User: What is the target, and where does the antibody sit?

Advisor: It is a histidine triad nucleotide-binding protein from Bacteria candidate phyla. The antibody Fv covers a helix bearing both charges, along with neighbouring strands and loops. All structures and binding effects here are computed, not measured.

User: Here is the target: MASIFTKIISREIPAEIVYETDNLIAIKDINPKAKTHILIIPKKEIETINDLETEDREVLADLFFAAKKIASDLGISEGYKLQFNVGEKGGQEVFHIHLHLLSNI

And the starting antibody: VH: EVQLVQSGAEVKKPGESLKISCKGSGYTFTNYAIGWVRQMPGKGLEWMGIIFPALDYIRYSPSFQGQVTISADKSITTAYLQWSSLKASDTAMYYCARRTVRKDRALDHWGQGTLVTVSS VL: DIVMTQTPLSSPVTLGQPASISCRSSQSLVDDIGDTYLYWLQQRPGQPPRLLIYEVSNRASGVPDRFSGSGAGTDFTLKISRVEAEDVGVYYCMQSLDVYITFGGGTKVEIK

Structure prediction before any mutation:
């Protein structure tokens, strides 16, 4: 079954999109935990960090470079946090990996 | 069809306030940034600043920081450019332009312009 | 600020002949992953600017193939292979490497 992020990528469900490439999308979190809370989501469906394989190296690179570019656009380059929640016990609620970008600046 | 429709021409006196608008239609407003560009009579283009309506984040060009206020109202898909006290040197054409959220960062659609004339 | 320098300031051209416009940036317009943030705008008399070329060489929708862009790093060129009457106007290069967009000074193309 497609995750909610897969439905957002296909535009079946609306979201506030702040950045997009052929391989990823970045959206505003609807329940923000900081002044800026953005989810950076690869279009490739990977359930958790534990499911990464060697060919996924570029997926990870793309997520972090996207975070850097978004932070520059928003003027928050001087301070932000990047995190993954891994697995249910690590606080992961959607089993499609996504990088949290958080800042109170 | 994507459109950016700006408010009409304005004739003002120095010291008066002004708020001009840019209404976006034909696309999801919160998925694009809106920038403002000044063109003084007979001159080139000057970047004023940009708003990201999804986040209500605003980035001003250093030359315009403190000179104008940029804002947006998501509920009516409209961006604004505002002066608290106009000067004769504010006489210019003002354009809004939509910036893609795609990595190309293009200004892919432009409003028709709002002519602001400030004279005593 | 990234300074964009355009030459020439004015380009009078005979109909059907080529035109070439140069743009130089004060620093590289290439980002960390190799994308180049150089654009060309066209402003016809009495009209708003419109996007002509994005990312150096890609024509925007509806732009005829007589317009082409080229260049790398800091040096860029817009060419019109055969100038038509509708091409009269001012052409601007633009950079969008960061949020502080800057424009070249403009090149006026006119029929002589």
């Amino acid at each position: 079954m497609a995750s909610i992020f897969t439905k957002i990528i296909s535009r079946e469900i609306p979201a506030e999109i702040v950045y997009e490439t052929d391989n990823l999308i970045a959206i505003k979190d609807i329940n923000p935990k900081a002044k800026t809370h953005i989810l950076i989501i690869p279009k490739k469906e990977i359930e958790t960090i534990n499911d990464l394989e060697t060919e996924d190296r570029e997926v990870l690179a793309d997520l972090f470079f996207a975070a850097k570019k978004i932070a520059s656009d928003l003027g928050i380059s001087e301070g932000y946090k990047l995190q993954f929640n891994v697995g249910e016990k690590g606080g992961q609620e959607v089993f499609h990996i996504h990088l949290h970008l958080l800042s109170n600046i | 069809e994507v459109q950016l429709v700006q408010s009409g021409a304005e004739v003002k006196k120095p010291g008066e306030s002004l708020k001009i608008s840019c209404k976006g239609s034909g696309y999801t407003f919160t998925n694009y940034a809106i920038g403002w560009v000044r063109q003084m009579p007979g001159k080139g283009l000057e970047w004023m600043g940009i708003i990201f309506p999804a986040l209500d984040y605003i980035r001003y060009s250093p030359s315009f920081q403190g000179q104008v206020t940029i804002s947006a109202d998501k509920s009516i898909t409209t961006a604004y450019l505002q002066w608290s006290s106009l000067k004769a040197s504010d006489t210019a054409m003002y354009y809004c332009a939509r910036r893609t959220v795609r990595k190309d960062r293009a200004l892919d659609h432009w409003g028709q312009g709002t002519l602001v004339t400030v004279s005593s | 600020d990234i300074v964009m320098t355009q030459t020439p300031l004015s380009s009078p051209v005979t109909l059907g002949q080529p035109a070439s416009i140069s743009c130089r940036s004060s620093q590289s317009l290439v980002d960390d992953i190799g994308d180049t943030y150089l654009y060309w705008l066209q402003q016809r008399p009495g009209q708003p600017p419109r996007l002509l070329i994005y990312e150096v060489s890609n024509r925007a929708s509806g732009v005829p193939d007589r317009f082409s862009g080229s260049g790398a790093g800091t040096d860029f060129t817009l060419k019109i292979s055969r100038v038509e009457a509708e091409d009269v106007g001012v052409y601007y290069c633009m950079q969008s490497l960061d949020v502080y967009i800057t424009f070249g000074g403009g090149t006026k193309v006119e029929i002589k």

How are residues named?

Advisor: Numbering runs sequentially along each chain. Antibody residues are marked heavy or light; all others belong to the target.

User: What does the first round, heavy T30I+R102H + light I33V+V99G, do?

Advisor: Heavy Thr30 touches Glu16, heavy Arg102 pairs with Asp22, light Ile33 meets Phe65, and light Val99 grazes Asp73. Predicted binding is weaker than the start's. The replacements keep similar contacts, except that heavy His102 loses the salt bridge, a possible cause.

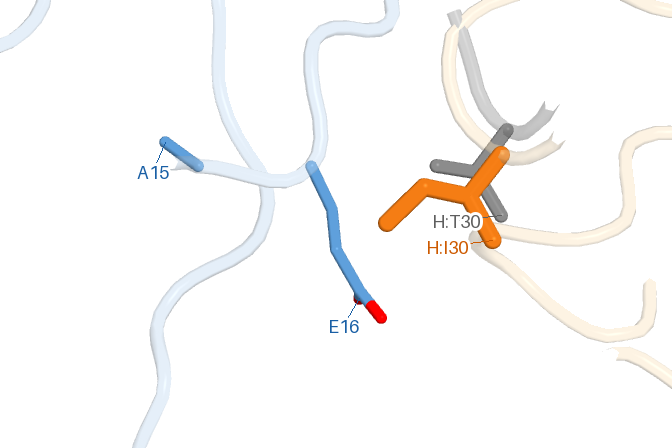
Heavy T30I beside Ala15 and Glu16, with the old side chain gray, the new orange and target residues blue. Only one of the repeated predictions is pictured each time, with dashes for its possible hydrogen bonds; the text goes by what most predictions agree on, which may be fewer bonds.

User: And heavy Y57N+V101A+K103T+R105D?

Advisor: Heavy Tyr57 hydrogen-bonds to Thr36, heavy Val101 and Lys103 to Glu20's backbone, and heavy Arg105 pairs with Asp73. The set is predicted to be very damaging. The antibody shifts, and heavy Asp105 reaches Lys69 but probably repels Asp73.

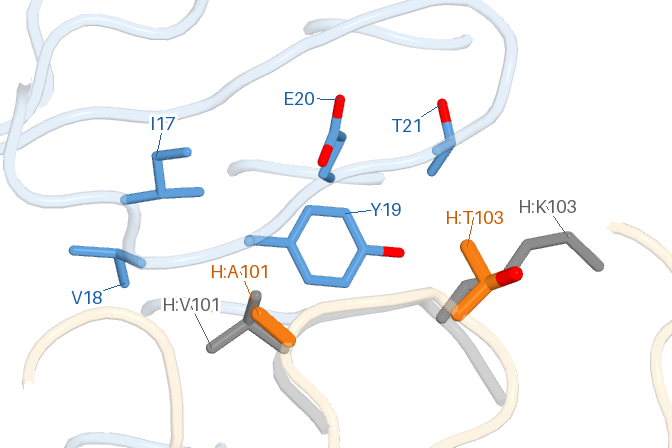
Heavy V101A+K103T against Ile17 through Thr21.

User: What about heavy Y57I+V101L+K103R+A106G?

Advisor: The first three positions hold Thr36 and Glu20 as before; heavy Ala106 has no steady contact. Predicted binding is weaker. Those hydrogen bonds disappear, and the longer heavy Leu101 may fit the strand less well.

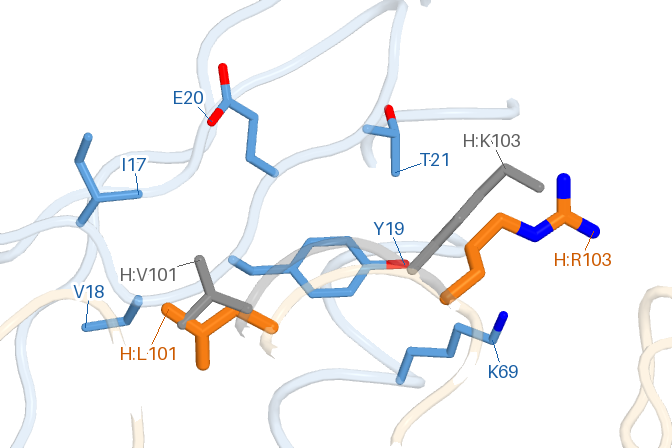
Heavy V101L+K103R with Ile17 through Thr21 and Lys69.

User: Heavy R99F+R105Y?

Advisor: Both arginines form salt bridges with Asp73. By the model, this variant is far less likely to bind. No reliable placement emerges, plausibly because aromatic rings cannot balance that carboxylate's charge.

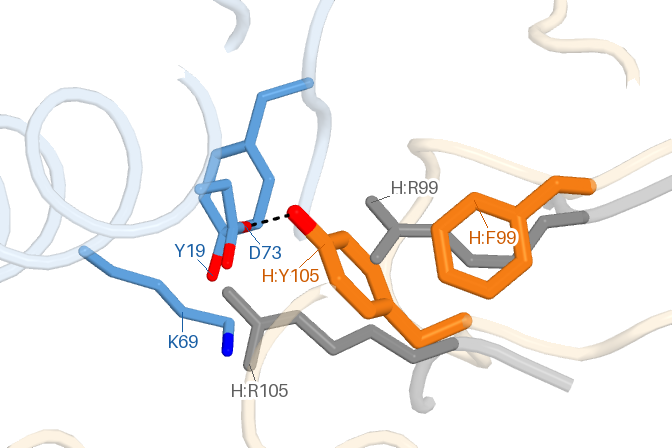
Heavy R99F+R105Y near Tyr19, Lys69 and Asp73.

User: How does heavy F52W+Y57L+K103R + light D98N fare?

Advisor: Heavy Phe52 lies against Asp73 and Leu74, heavy Tyr57 against Lys35, Thr36 and Leu74, and heavy Lys103 along Tyr19 to Thr21. Light Asp98 has no steady partner. Predicted binding is stronger, making this the running best.

Heavy Trp52 keeps both neighbours, heavy Leu57 keeps Leu74, heavy Arg103 keeps Tyr19 and Thr21, and light Asn98 brushes Ser72. Heavy Leu55 also gains Ile38. Better hydrophobic packing around Leu74 may be responsible, though no mutation is isolated.

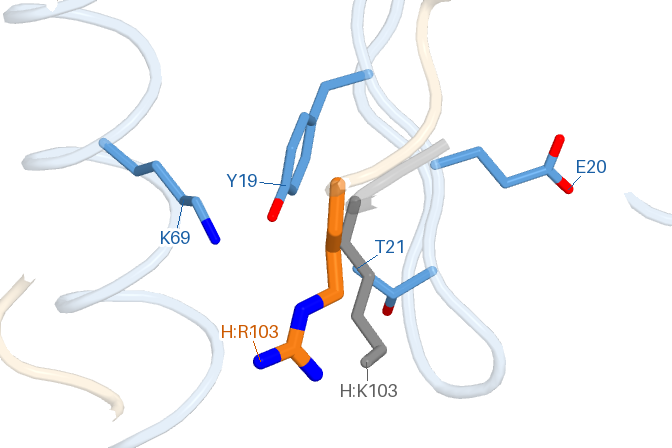
Heavy K103R with Tyr19, Glu20, Thr21 and Lys69.

User: From there, heavy R59Y+R102L+R105N + light V99A?

Advisor: Heavy Arg59 bonds to the backbones of Leu74 and Ile105, heavy Arg102 grazes Tyr19 and Glu20, heavy Arg105 pairs with Asp73, and light Val99 meets Ser72 and Gly75. Predicted binding is far weaker. The complex is uncertain, perhaps for want of the arginines' polar contacts.

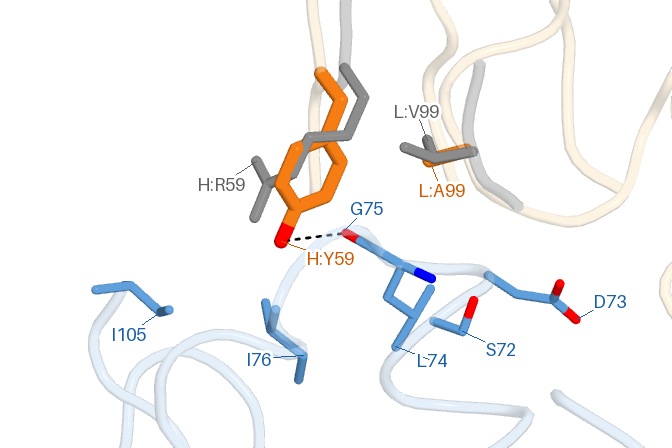
Heavy R59Y + light V99A with Ser72 through Ile76 and Ile105.

User: And light I33E+S96H?

Advisor: Light Ile33 rests on Phe65, while light Ser96 has no steady contact. The pair is predicted to be highly advantageous and joins the running best. Light Glu33 forms a salt bridge with Lys69, and light His96 just reaches Asp73. Another acid beside that lysine plausibly helps, although the two mutations cannot be separated.

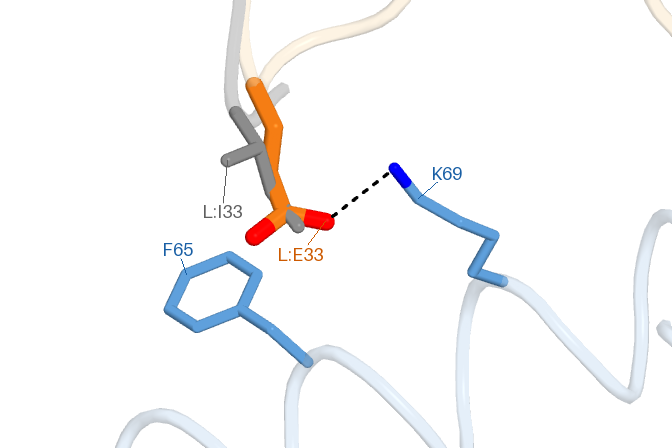
Light I33E beside Phe65 and Lys69.

User: What about heavy R105H + light D32W?

Advisor: Heavy Arg105 pairs with Asp73, and light Asp32 with Lys68. Predicted binding is much weaker. Heavy His105 still touches Asp73, and light Trp32 covers Phe65, Lys68 and Lys69, but packing apparently cannot replace the salt bridges.

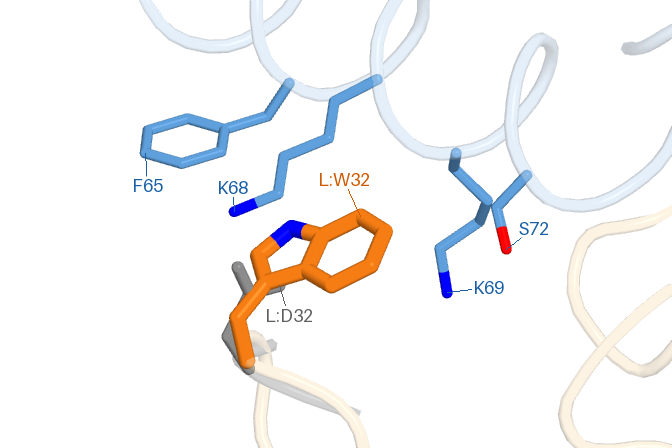
Light D32W with Phe65, Lys68, Lys69 and Ser72.

User: Heavy W52F+V101L+R103P + light E33P?

Advisor: Heavy Trp52 contacts Asp73 and Leu74, heavy Val101 and Arg103 line the strand around Tyr19, and light Glu33 pairs with Lys69. This round is predicted to be severely damaging. Light Pro33 loses Lys69, heavy Leu101 loses the Glu20 backbone bond, and even unchanged heavy Arg105 releases Asp73. The prolines may distort their loops.

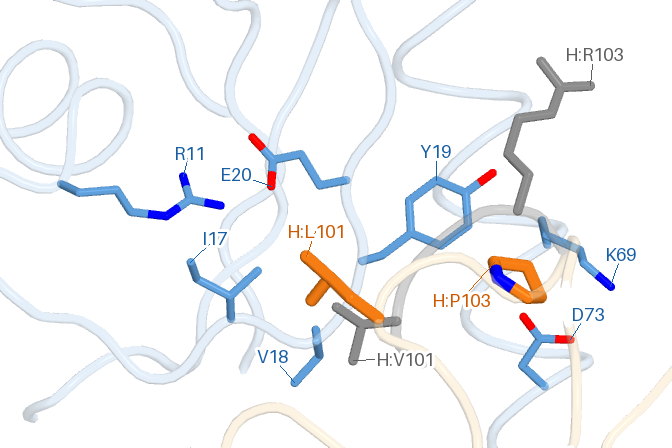
Heavy V101L+R103P with Ile17 through Glu20, Lys69 and Asp73.

User: How about heavy T30S+L57N+R59Y+R103G?

Advisor: In order, the old residues touch Glu16, Leu74, the Leu74 and Ile105 backbones, and Tyr19 with Thr21. The model makes binding far less likely. Heavy Ser30 gains a hydrogen bond to Glu16, but heavy Tyr59 disengages and heavy Gly103 scarcely reaches the strand, probably outweighing that gain.

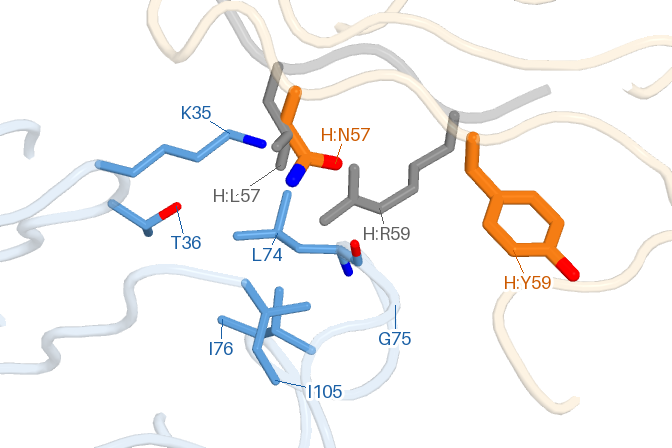
Heavy L57N+R59Y near Lys35, Thr36, Leu74 and Ile105.

User: And heavy L55G + light V99A?

Advisor: Heavy Leu55 nestles among Val18, Lys28, Ile38 and Leu74; light Val99 touches Gly75. Predicted binding is far weaker. Light Ala99 bonds to Ser72's backbone, but heavy Gly55 holds nothing, likely leaving a hydrophobic patch underfilled.

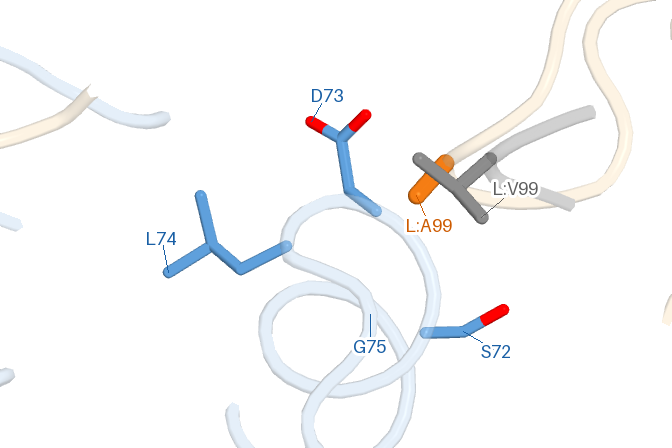
Light V99A beside Ser72 through Gly75.

User: What does heavy L57M+V101K + light D31Q+E33L do?

Advisor: Heavy Leu57 touches Leu74, heavy Val101 lies along Ile17 to Glu20, and both light acids pair with Lys69. It is predicted to be very damaging. No dependable arrangement results; removing the acids and putting charge against a largely nonpolar surface could both contribute.

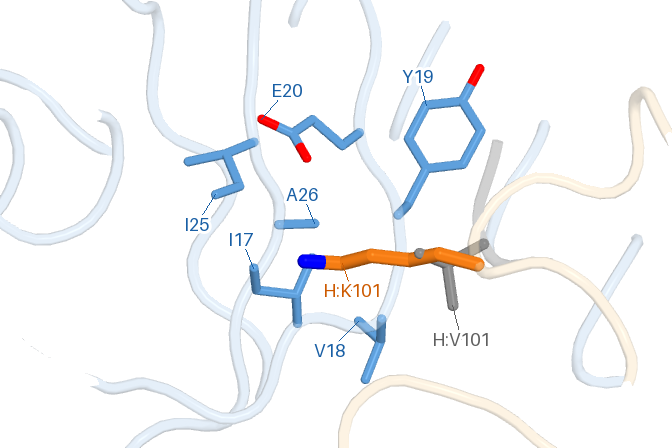
Heavy V101K, overlaid on the earlier design's pose, near Ile17 through Glu20.

User: Heavy R105F + light D32E?

Advisor: Heavy Arg105 holds Asp73 and Lys69's backbone; light Asp32 pairs with Lys68. Binding is much less likely, by the model. Light Glu32 preserves its salt bridge whereas heavy Phe105 loses contact, which points to the missing arginine.

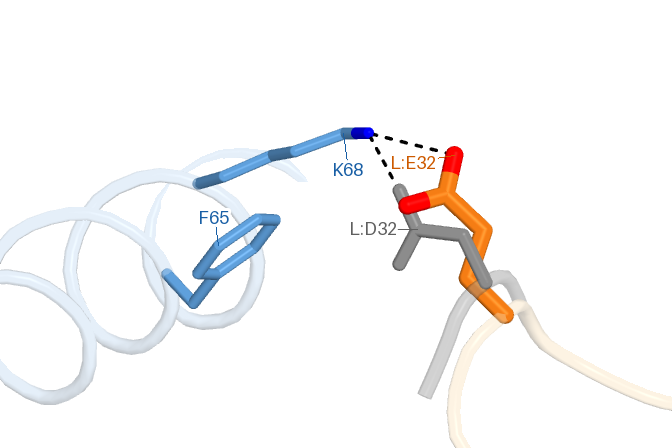
Light D32E beside Phe65 and Lys68.

User: What about heavy N31D+L55D+R99K + light D31N?

Advisor: Heavy Asn31 bonds to Ile17's backbone, heavy Leu55 fills the hydrophobic patch, heavy Arg99 pairs with Asp73, and light Asp31 with Lys69. Predicted binding is far weaker. The new contacts are uncertain, but burying an aspartate in that patch is probably costly.

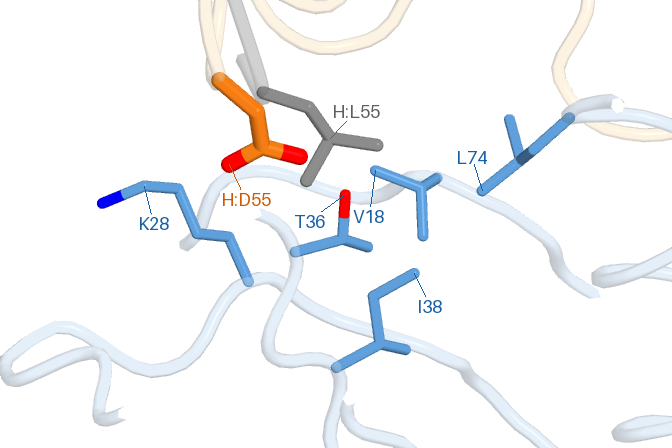
Heavy L55D, overlaid on the earlier design's pose, among Val18, Lys28, Ile38 and Leu74.

User: And heavy R99L+R105N?

Advisor: Both arginines pair with Asp73. Replacing them is predicted to be highly damaging. Heavy Leu99 loses contact, while heavy Asn105 hydrogen-bonds to Lys69 and Asp73, suggesting that neutral bonds are a poor substitute for charge here.

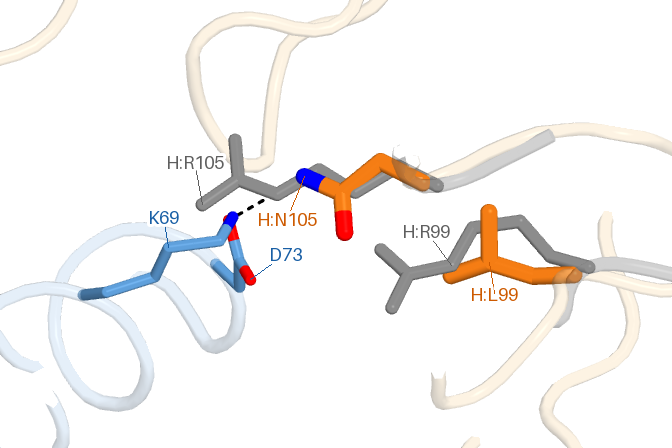
Heavy R99L+R105N with Lys69 and Asp73.

User: Heavy L55Q+R59I+R103D+R105D?

Advisor: Heavy Leu55 occupies its patch, and the arginines' partners include Leu74, Tyr19 and Asp73, respectively. By the model, this variant is far less likely to bind. Its position is unresolved, perhaps because the new acids repel Asp73 and glutamine suits the patch poorly.

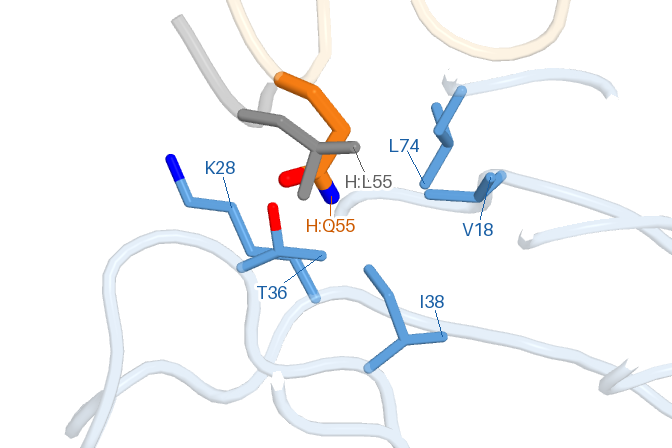
Heavy L55Q among Val18, Lys28, Thr36, Ile38 and Leu74.

User: How does heavy N31R+W52I+L55Y + light E33D fare?

Advisor: Heavy Asn31 holds Ile17, heavy Trp52 and Leu55 share Leu74, and light Glu33 pairs with Lys69. Predicted binding is much weaker. Tyrosine might crowd the patch, but without a trustworthy complex the cause stays open.

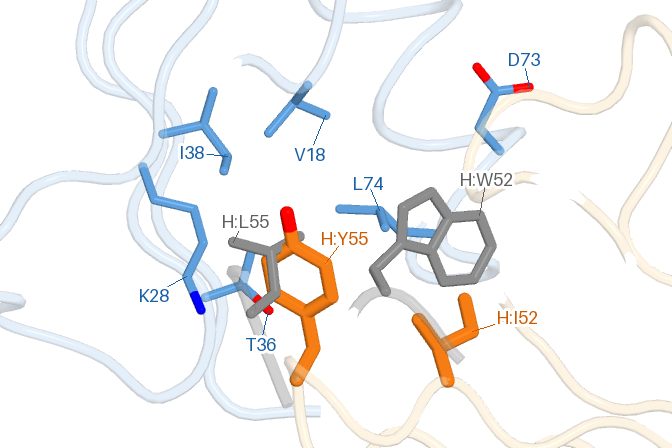
Heavy W52I+L55Y near Val18, Ile38, Asp73 and Leu74.

User: And heavy R99L + light Y37W?

Advisor: Heavy Arg99 pairs with Asp73, and light Tyr37 only brushes Lys69. The pair is predicted to be very damaging. No clear binding mode appears. Losing the salt bridge is a likely cause, though tryptophan's bulk may contribute.

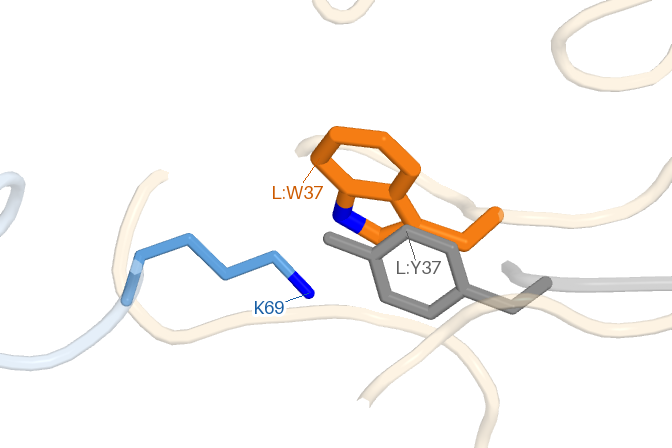
Light Y37W beside Lys69.

User: Which design is best overall?

Advisor: The one carrying heavy F52W+Y57L+K103R + light I33E+S96H+D98N. Its predicted binding is far stronger than the start's, and its interface is confidently modelled.

Its sequence is: VH: EVQLVQSGAEVKKPGESLKISCKGSGYTFTNYAIGWVRQMPGKGLEWMGIIWPALDLIRYSPSFQGQVTISADKSITTAYLQWSSLKASDTAMYYCARRTVRRDRALDHWGQGTLVTVSS VL: DIVMTQTPLSSPVTLGQPASISCRSSQSLVDDEGDTYLYWLQQRPGQPPRLLIYEVSNRASGVPDRFSGSGAGTDFTLKISRVEAEDVGVYYCMQHLNVYITFGGGTKVEIK

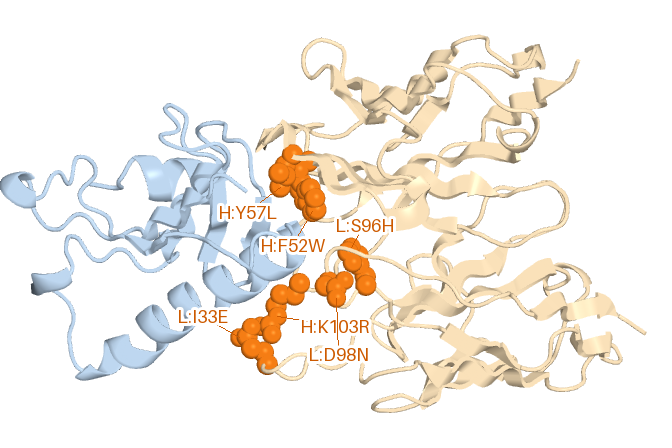
The final complex, with the target pale blue, the antibody pale orange and the changed side chains as orange spheres.

User: So what does this target want from a binder?

Advisor: The predictions favor matched charges along the helix: arginines at heavy 99 and 105 for Asp73, and acids at light 31, 32, 33 and 35 for Lys68 and Lys69. Around Leu74 they favor hydrophobic side chains, with tryptophan at heavy 52 and leucines at heavy 55 and 57. Backbone hydrogen bonds come from heavy Asn31, heavy Arg59 and the compact heavy Val101, while long heavy Arg103 lies across Tyr19 and Thr21.

They disfavor neutral or acidic replacements for the arginines at Asp73, a tiny, polar or bulky residue at heavy 55, prolines in the contact loops, and removing the light chain's lysine-facing acids. Since every round combines mutations, these patterns are firmer than the verdict on any single substitution.